# Editing a minibinder against salivary lipocalin

The target was salivary lipocalin from the pig family, Suidae.

Target sequence: MKLLLLLCLGLTLASSHKEAGQDVVTSNFDASKIAGEWYSILLASDAKENIEENGSMRVFVEHIRVLDNSSLAFKFQRKVNGECTDFYAVCDKVGDGVYTVAYYGENKFRLLEVNYSDYVILHLVNVNGDKTFQLMEFYGRKPDVEPKLKDKFVEICQQYGIIKENIIDLTKIDRCFQLRGSGGVQESSAE

Starting binder sequence: MDLRDDDGRPARVGLIQLSRRDDPDGEFINVYLVERPDGSRVVADGRERDPDDVERYAFFRRLSPAERRRLLRHLRALREILEEERR

Predicted structure:
Amino acid sequence: MKLLLLLCLGLTLASSHKEAGQDVVTSNFDASKIAGEWYSILLASDAKENIEENGSMRVFVEHIRVLDNSSLAFKFQRKVNGECTDFYAVCDKVGDGVYTVAYYGENKFRLLEVNYSDYVILHLVNVNGDKTFQLMEFYGRKPDVEPKLKDKFVEICQQYGIIKENIIDLTKIDRCFQLRGSGGVQESSAE
Amino acid sequence: MDLRDDDGRPARVGLIQLSRRDDPDGEFINVYLVERPDGSRVVADGRERDPDDVERYAFFRRLSPAERRRLLRHLRALREILEEERR
């Protein structure tokens, strides 16, 4: 109880808020403002095998649509046998910023914080039979983000028990940009 | 599943993965809507199925009413998305 109360108070105190004009939203999410183009920037899991090469969660988001029934449709790329392939998945809304999606198990994800013009951080729990794992994802409106935001993501992951060694900077790898309709740019310095 | 044709054109894959099975040892059923490069479509759950006839297959009949509704709703949504992106 004491720890939960301190965490709640810490969150309340951290609402000192709005410096530098960053309009970060942590509740009452507007799905219409989340829609559109995104880039997968950072990916983390407490079950690292799922985000490694050939892992089922090593996906690169391209686009989010809002459907008429408030579901979200994700378009993403993933490598299959070394080749980039387009995929689509529908996520059903179950609460404010909370969705479910069937993808290698049942997934429930929550938007943790959003700047509609800049980034999304979400936390996902996968259940697959008796096994469960966590996933943390960072999307950007642009192909990369400033280091300060990457540091924030690391701190959030650690609060959820995901160690830094289980965090992947996707900007250092091939993210299948050649398949994107927008013609996104992949930096070639990732060796 | 072959995700490219002889000309290198890729298939487009919608994933509908159901979280339950009627097999007590199974955890979920993987179901895919696949549009091949020639524009033909199948629903694949380890076997290729006619997307217009999904409700007649045994795997569908074993689903709970909620899972059936989810599958049909997602399948319709994915078909609409794939159609819109052809344009």

All structures and effects on binding described here were predicted by computation, and none was measured.

## Round 1

V13T + Q17R + E85L was predicted to be strongly deleterious. In the starting binder's first strand, Val13 had paired its backbone with target Asp86 and Tyr88, and Gln17 had hydrogen-bonded to the backbone of target Tyr103 and Tyr104. Glu85, in the second helix, had formed salt bridges with target Arg65 and Lys75, which leucine cannot do. The variant had no reliable bound model, and no single edit could be blamed.

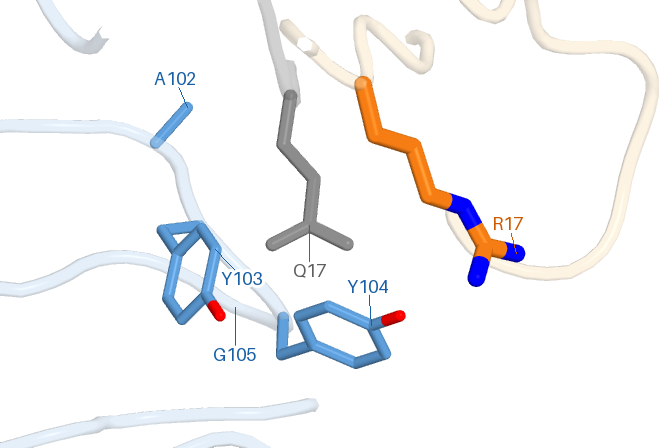
Q17R beside target Ala102, Tyr103, Tyr104 and Gly105, with the old side chain gray, the new one orange and target residues blue. In every panel, a dashed line is a polar contact in that particular model; a bond that most other predictions lack is treated as absent in the text.

## Round 2

Q17H was predicted to be beneficial and became the best design so far. Histidine only grazed target Ala102, giving up glutamine's packing and hydrogen bonds along the Tyr103–Tyr104 loop. The contacts did not explain the gain.

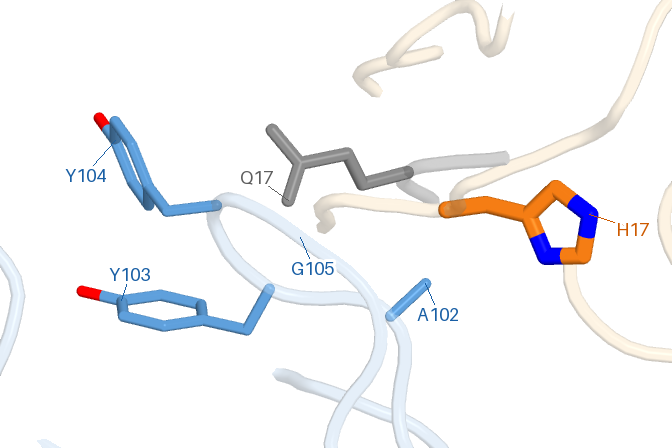
Q17H near target Ala102, Tyr103 and Tyr104.

## Round 3

The prediction for G14A + L78M + I81V was deleterious, and the edits were dropped. Binder Ala14, like glycine, only brushed target Tyr88. In the helix, Met78 kept leucine's contacts with target Tyr88 and Val90 and added Ala89, while the shorter Val81 kept Tyr88 but lost Arg65. That loss may have outweighed the additions, which included binder His17 meeting target Gly105.

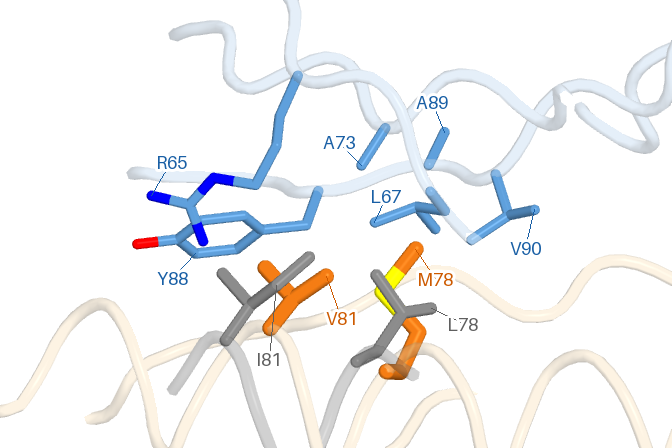
I81V and L78M facing target Arg65, Tyr88, Ala89 and Val90.

## Round 4

R12Y + L78D + I81Y was predicted to be highly deleterious, leaving no dependable pose. Binder Arg12 had been peripheral, whereas Leu78 and Ile81 had covered target Tyr88, Val90 and Arg65 between them. Burying a charged aspartate on that largely nonpolar patch was a plausible cost, as was tyrosine's bulk at position 81.

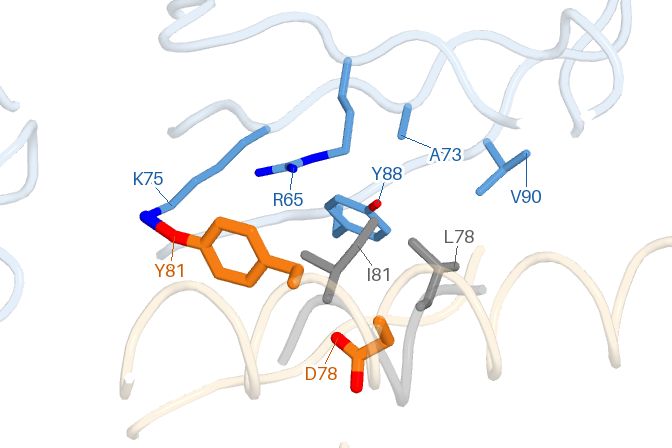
I81Y and L78D near target Arg65, Tyr88 and Val90.

## Round 5

On its own, L15H was predicted to be deleterious. In the best design so far, binder Leu15 lay in light contact with target Tyr88 and Ala89. His15 made a backbone hydrogen bond with Tyr88, but such bonds need no particular side chain, and the polar ring may have suited the hydrophobic surroundings poorly.

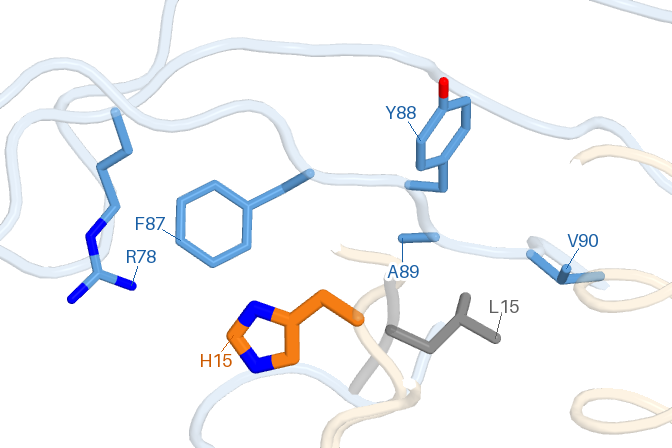
L15H alongside target Phe87, Tyr88 and Ala89.

## Round 6

R4N + R12K + E85D also came out as deleterious in the prediction. Binder Asp85 preserved glutamate's salt bridges and its hydrogen bond to target Tyr88, and Lys12 settled against that same tyrosine. The clearest loss was in a binder loop, where Arg4 had formed a salt bridge with target Glu83 and the short, neutral asparagine found no stable partner.

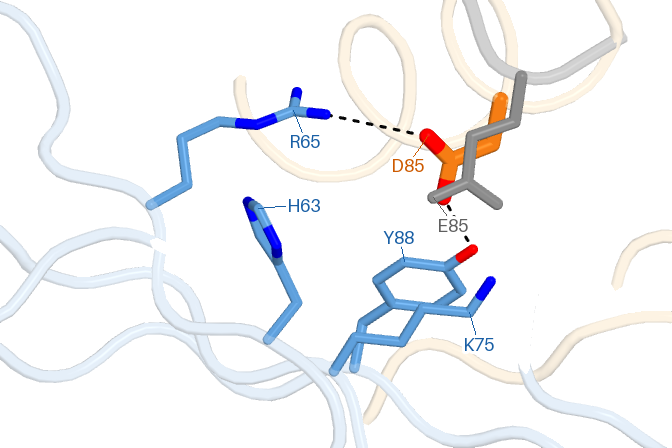
E85D with target Arg65, Lys75 and Tyr88.

## Round 7

A large deleterious effect was predicted for L15V + L78I + E85A. No trustworthy complex emerged to show new contacts. Alanine removed binder Glu85's polar links to the target, and the β-branched replacements may have fitted less well than the leucines beside target Tyr88. Their separate effects remained unknown.

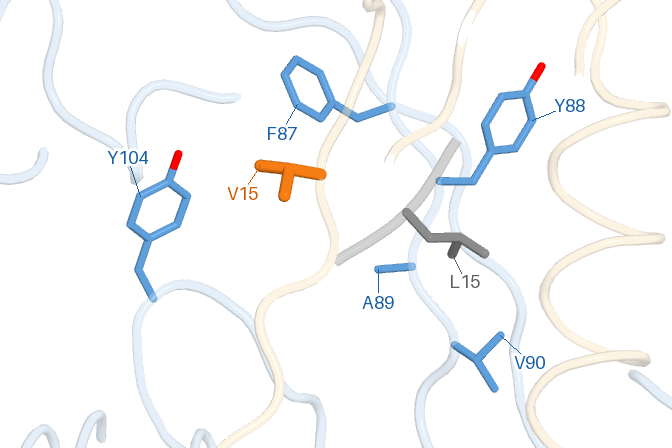
L15V, with the variant laid onto the earlier design's pose, near target Phe87, Tyr88 and Val90.

## Round 8

L82F was predicted to be beneficial and was carried forward. Both leucine and phenylalanine rested against target Tyr88 from the binder's second helix, while neighboring binder Glu85 stopped packing against it. The broader aromatic side chain probably covered the tyrosine ring better.

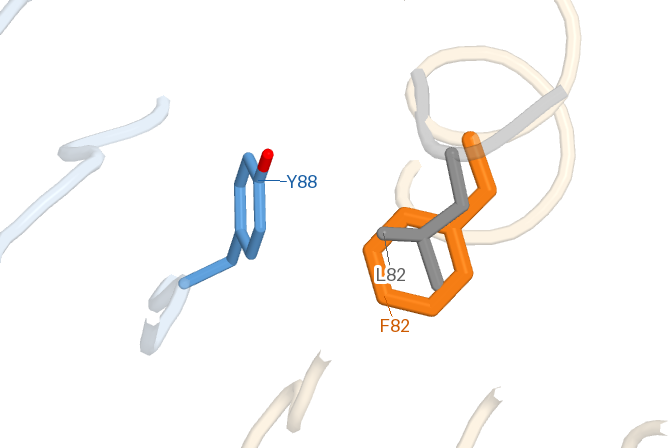
L82F next to target Tyr88.

## Round 9

The prediction for A11Y + L18E + E85T was beneficial, making this the best design so far. Binder Leu18 had only lain against target Tyr103, Tyr104 and Gly105, whereas Glu18 hydrogen-bonded to the backbone of the latter two. Binder Tyr11 stayed as marginal as alanine. Elsewhere, binder Leu3 met target Val80 and Thr85, and binder Arg12 hydrogen-bonded to target Tyr88.

Binder Thr85 gave up glutamate's bonds to target Arg65 and Tyr88. An acid there was thus dispensable in this combination, so its removal might not explain rounds 1 and 7.

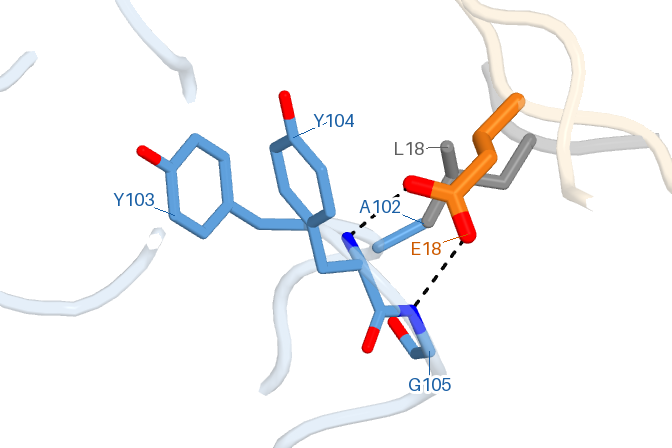
L18E at target Tyr103, Tyr104 and Gly105.

## Round 10

L3V + L15F + E18S was predicted to be beneficial, and all three edits were kept. Binder Val3 retained leucine's contacts. Phe15 kept the backbone pairing with target Tyr88 and extended its packing from Tyr103 to Phe87 and Tyr104, an aromatic cluster well suited to another ring. Ser18 preserved glutamate's hydrogen bonds to the target loop, and binder Arg20 reached target Asn128. The added aromatic packing was a likely contributor, though it was not tested alone.

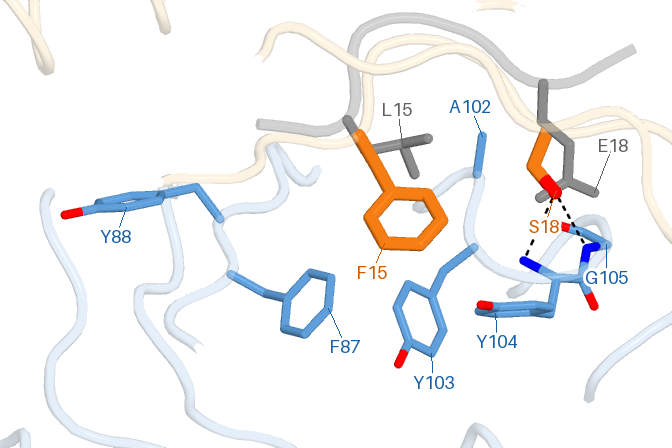
E18S and L15F among target Phe87, Tyr88, Ala102, Tyr103 and Tyr104.

## Round 11

S18L, restoring the original residue, was predicted to be severely deleterious. Binder Ser18 had hydrogen-bonded to the backbone of target Tyr104 and Gly105, but leucine held no lasting contact and the pose shifted. Binder Arg12, Val13 and Arg20 lost their links to target Tyr88, Asp86 and Asn128, respectively, although binder Arg70 gained a salt bridge with target Asp92. Since both glutamate and serine had bonded to the loop, polarity seemed to matter more than size, at least in these later designs.

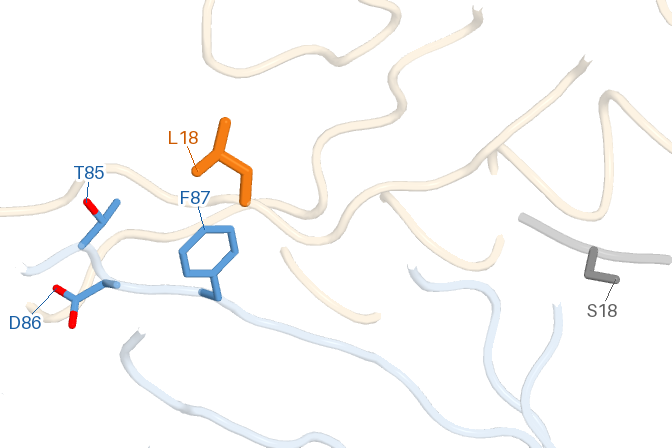
S18L, with the old binder laid onto the new pose, near target Thr85, Asp86 and Phe87.

## Round 12

For F15N + S18T + R20K, the predicted effect was strongly deleterious, with no credible docked structure. Asparagine removed the binder ring that had sat among target Phe87, Tyr103 and Tyr104, echoing the polar histidine of round 5. The other two edits were chemically milder but could have disturbed contacts with the target loop and Asn128.

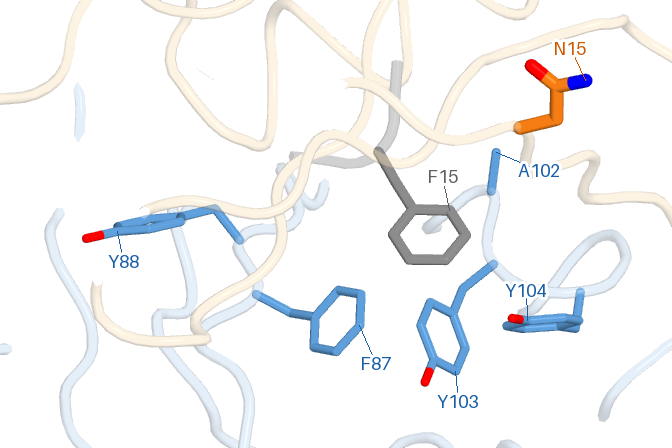
F15N, with the variant laid onto the earlier design's pose, near target Phe87, Tyr103 and Tyr104.

## Round 13

R73Y was predicted to be deleterious and was discarded. Arg73, in the binder's second helix, had formed a salt bridge with target Asp92. Tyrosine instead leaned on target Leu67 and Asn69 and hydrogen-bonded to the latter, which apparently did not repay the lost charge pair.

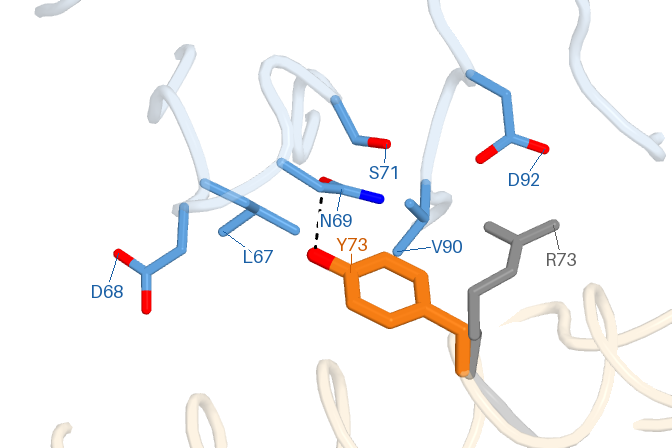
R73Y near target Leu67, Asn69 and Asp92.

## Round 14

M1V + R70V + H74Y was predicted to be very deleterious, and the binder could not be placed reliably. Binder Met1 had made no persistent contact, so suspicion fell on the helix. Valine could not replace Arg70's salt bridge with target Glu106, and tyrosine may have been too large where His74 had touched target Val90 and hydrogen-bonded to Asp92.

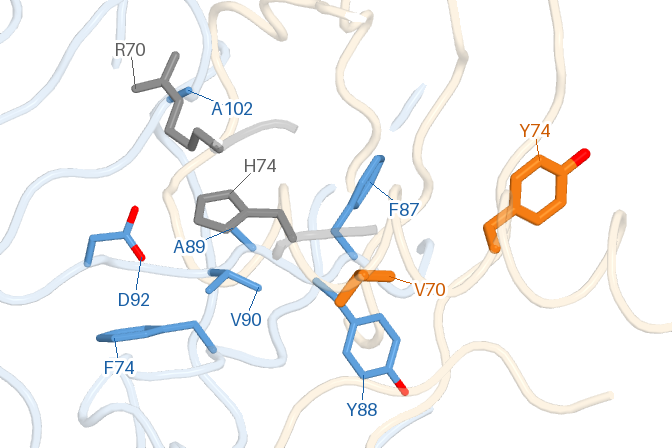
H74Y and R70V, with the variant laid onto the earlier design's pose, near target Val90 and Asp92.

## Round 15

F15A + F28H + Y32F was predicted to be deleterious and was not adopted. The binder took a different pose, with Ala15 pairing its backbone with target Ala102 instead of Tyr88. In the second strand, His28 lost phenylalanine's contacts with target Tyr104, Gly105 and Asn128. Binder Phe32, where tyrosine had only skimmed target Tyr104, took up the aromatic cluster that Phe15 had covered, apparently without making up for the losses.

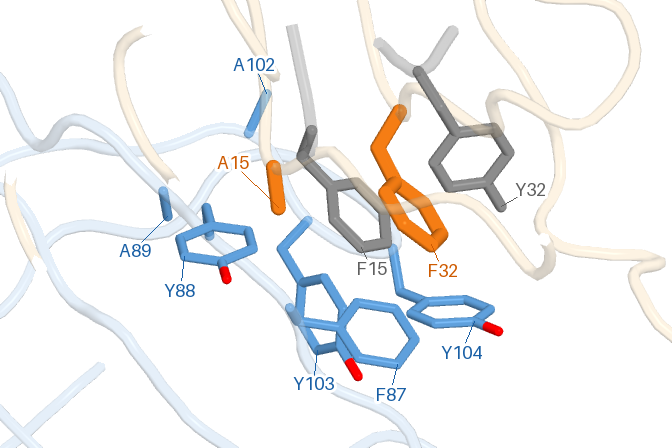
F15A and Y32F near target Phe87, Ala102, Tyr103 and Tyr104.

## The final design

The best design overall came from round 10 and carried L3V + A11Y + L15F + Q17H + L18S + L82F + E85T. It was predicted to be far better than the start, with a confidently modelled interface.

Final binder sequence: MDVRDDDGRPYRVGFIHSSRRDDPDGEFINVYLVERPDGSRVVADGRERDPDDVERYAFFRRLSPAERRRLLRHLRALREIFEETRR

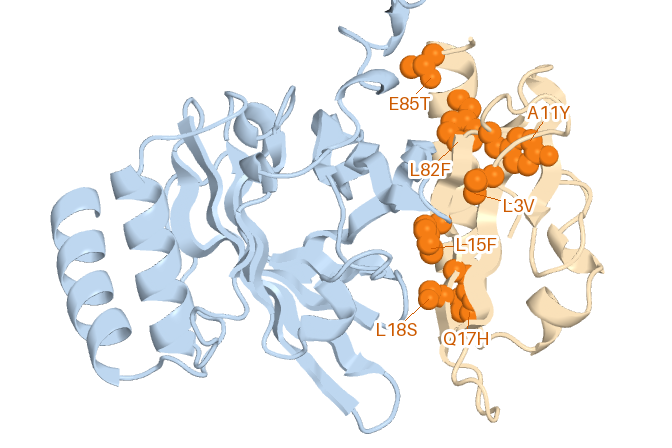
The final complex, with the target pale blue, the binder pale orange and side chains that differ from the start as orange spheres.

## What this target wanted from a binder

The predictions favored a binder strand paired, through positions 13 and 15, with the target backbone at Asp86 and Tyr88. The best model had phenylalanines at binder positions 15 and 28 against the target's aromatic cluster and adjoining loop, and a polar residue at 18 bonding to that loop's backbone. Histidine was preferred to glutamine at 17, for unclear reasons.

On the helix, they favored hydrophobic binder residues over target Tyr88 and Val90: Leu78, Ile81 and Phe82, the last supported by a single edit. Complementary charges surrounded this core, with binder Arg4, Arg70, Arg73 and Glu84 meeting target Glu83, Glu106, Asp92 and Arg65, respectively. Binder His74 also bonded to Asp92, while position 85 did not need an acid.

The clearest things to avoid in the binder were histidine at 15, leucine at 18 and tyrosine in place of Arg73. Combined edits argued more tentatively against small residues at 15, a charge at 78, resizing Ile81, and replacing Arg4, Phe28, Arg70 or His74.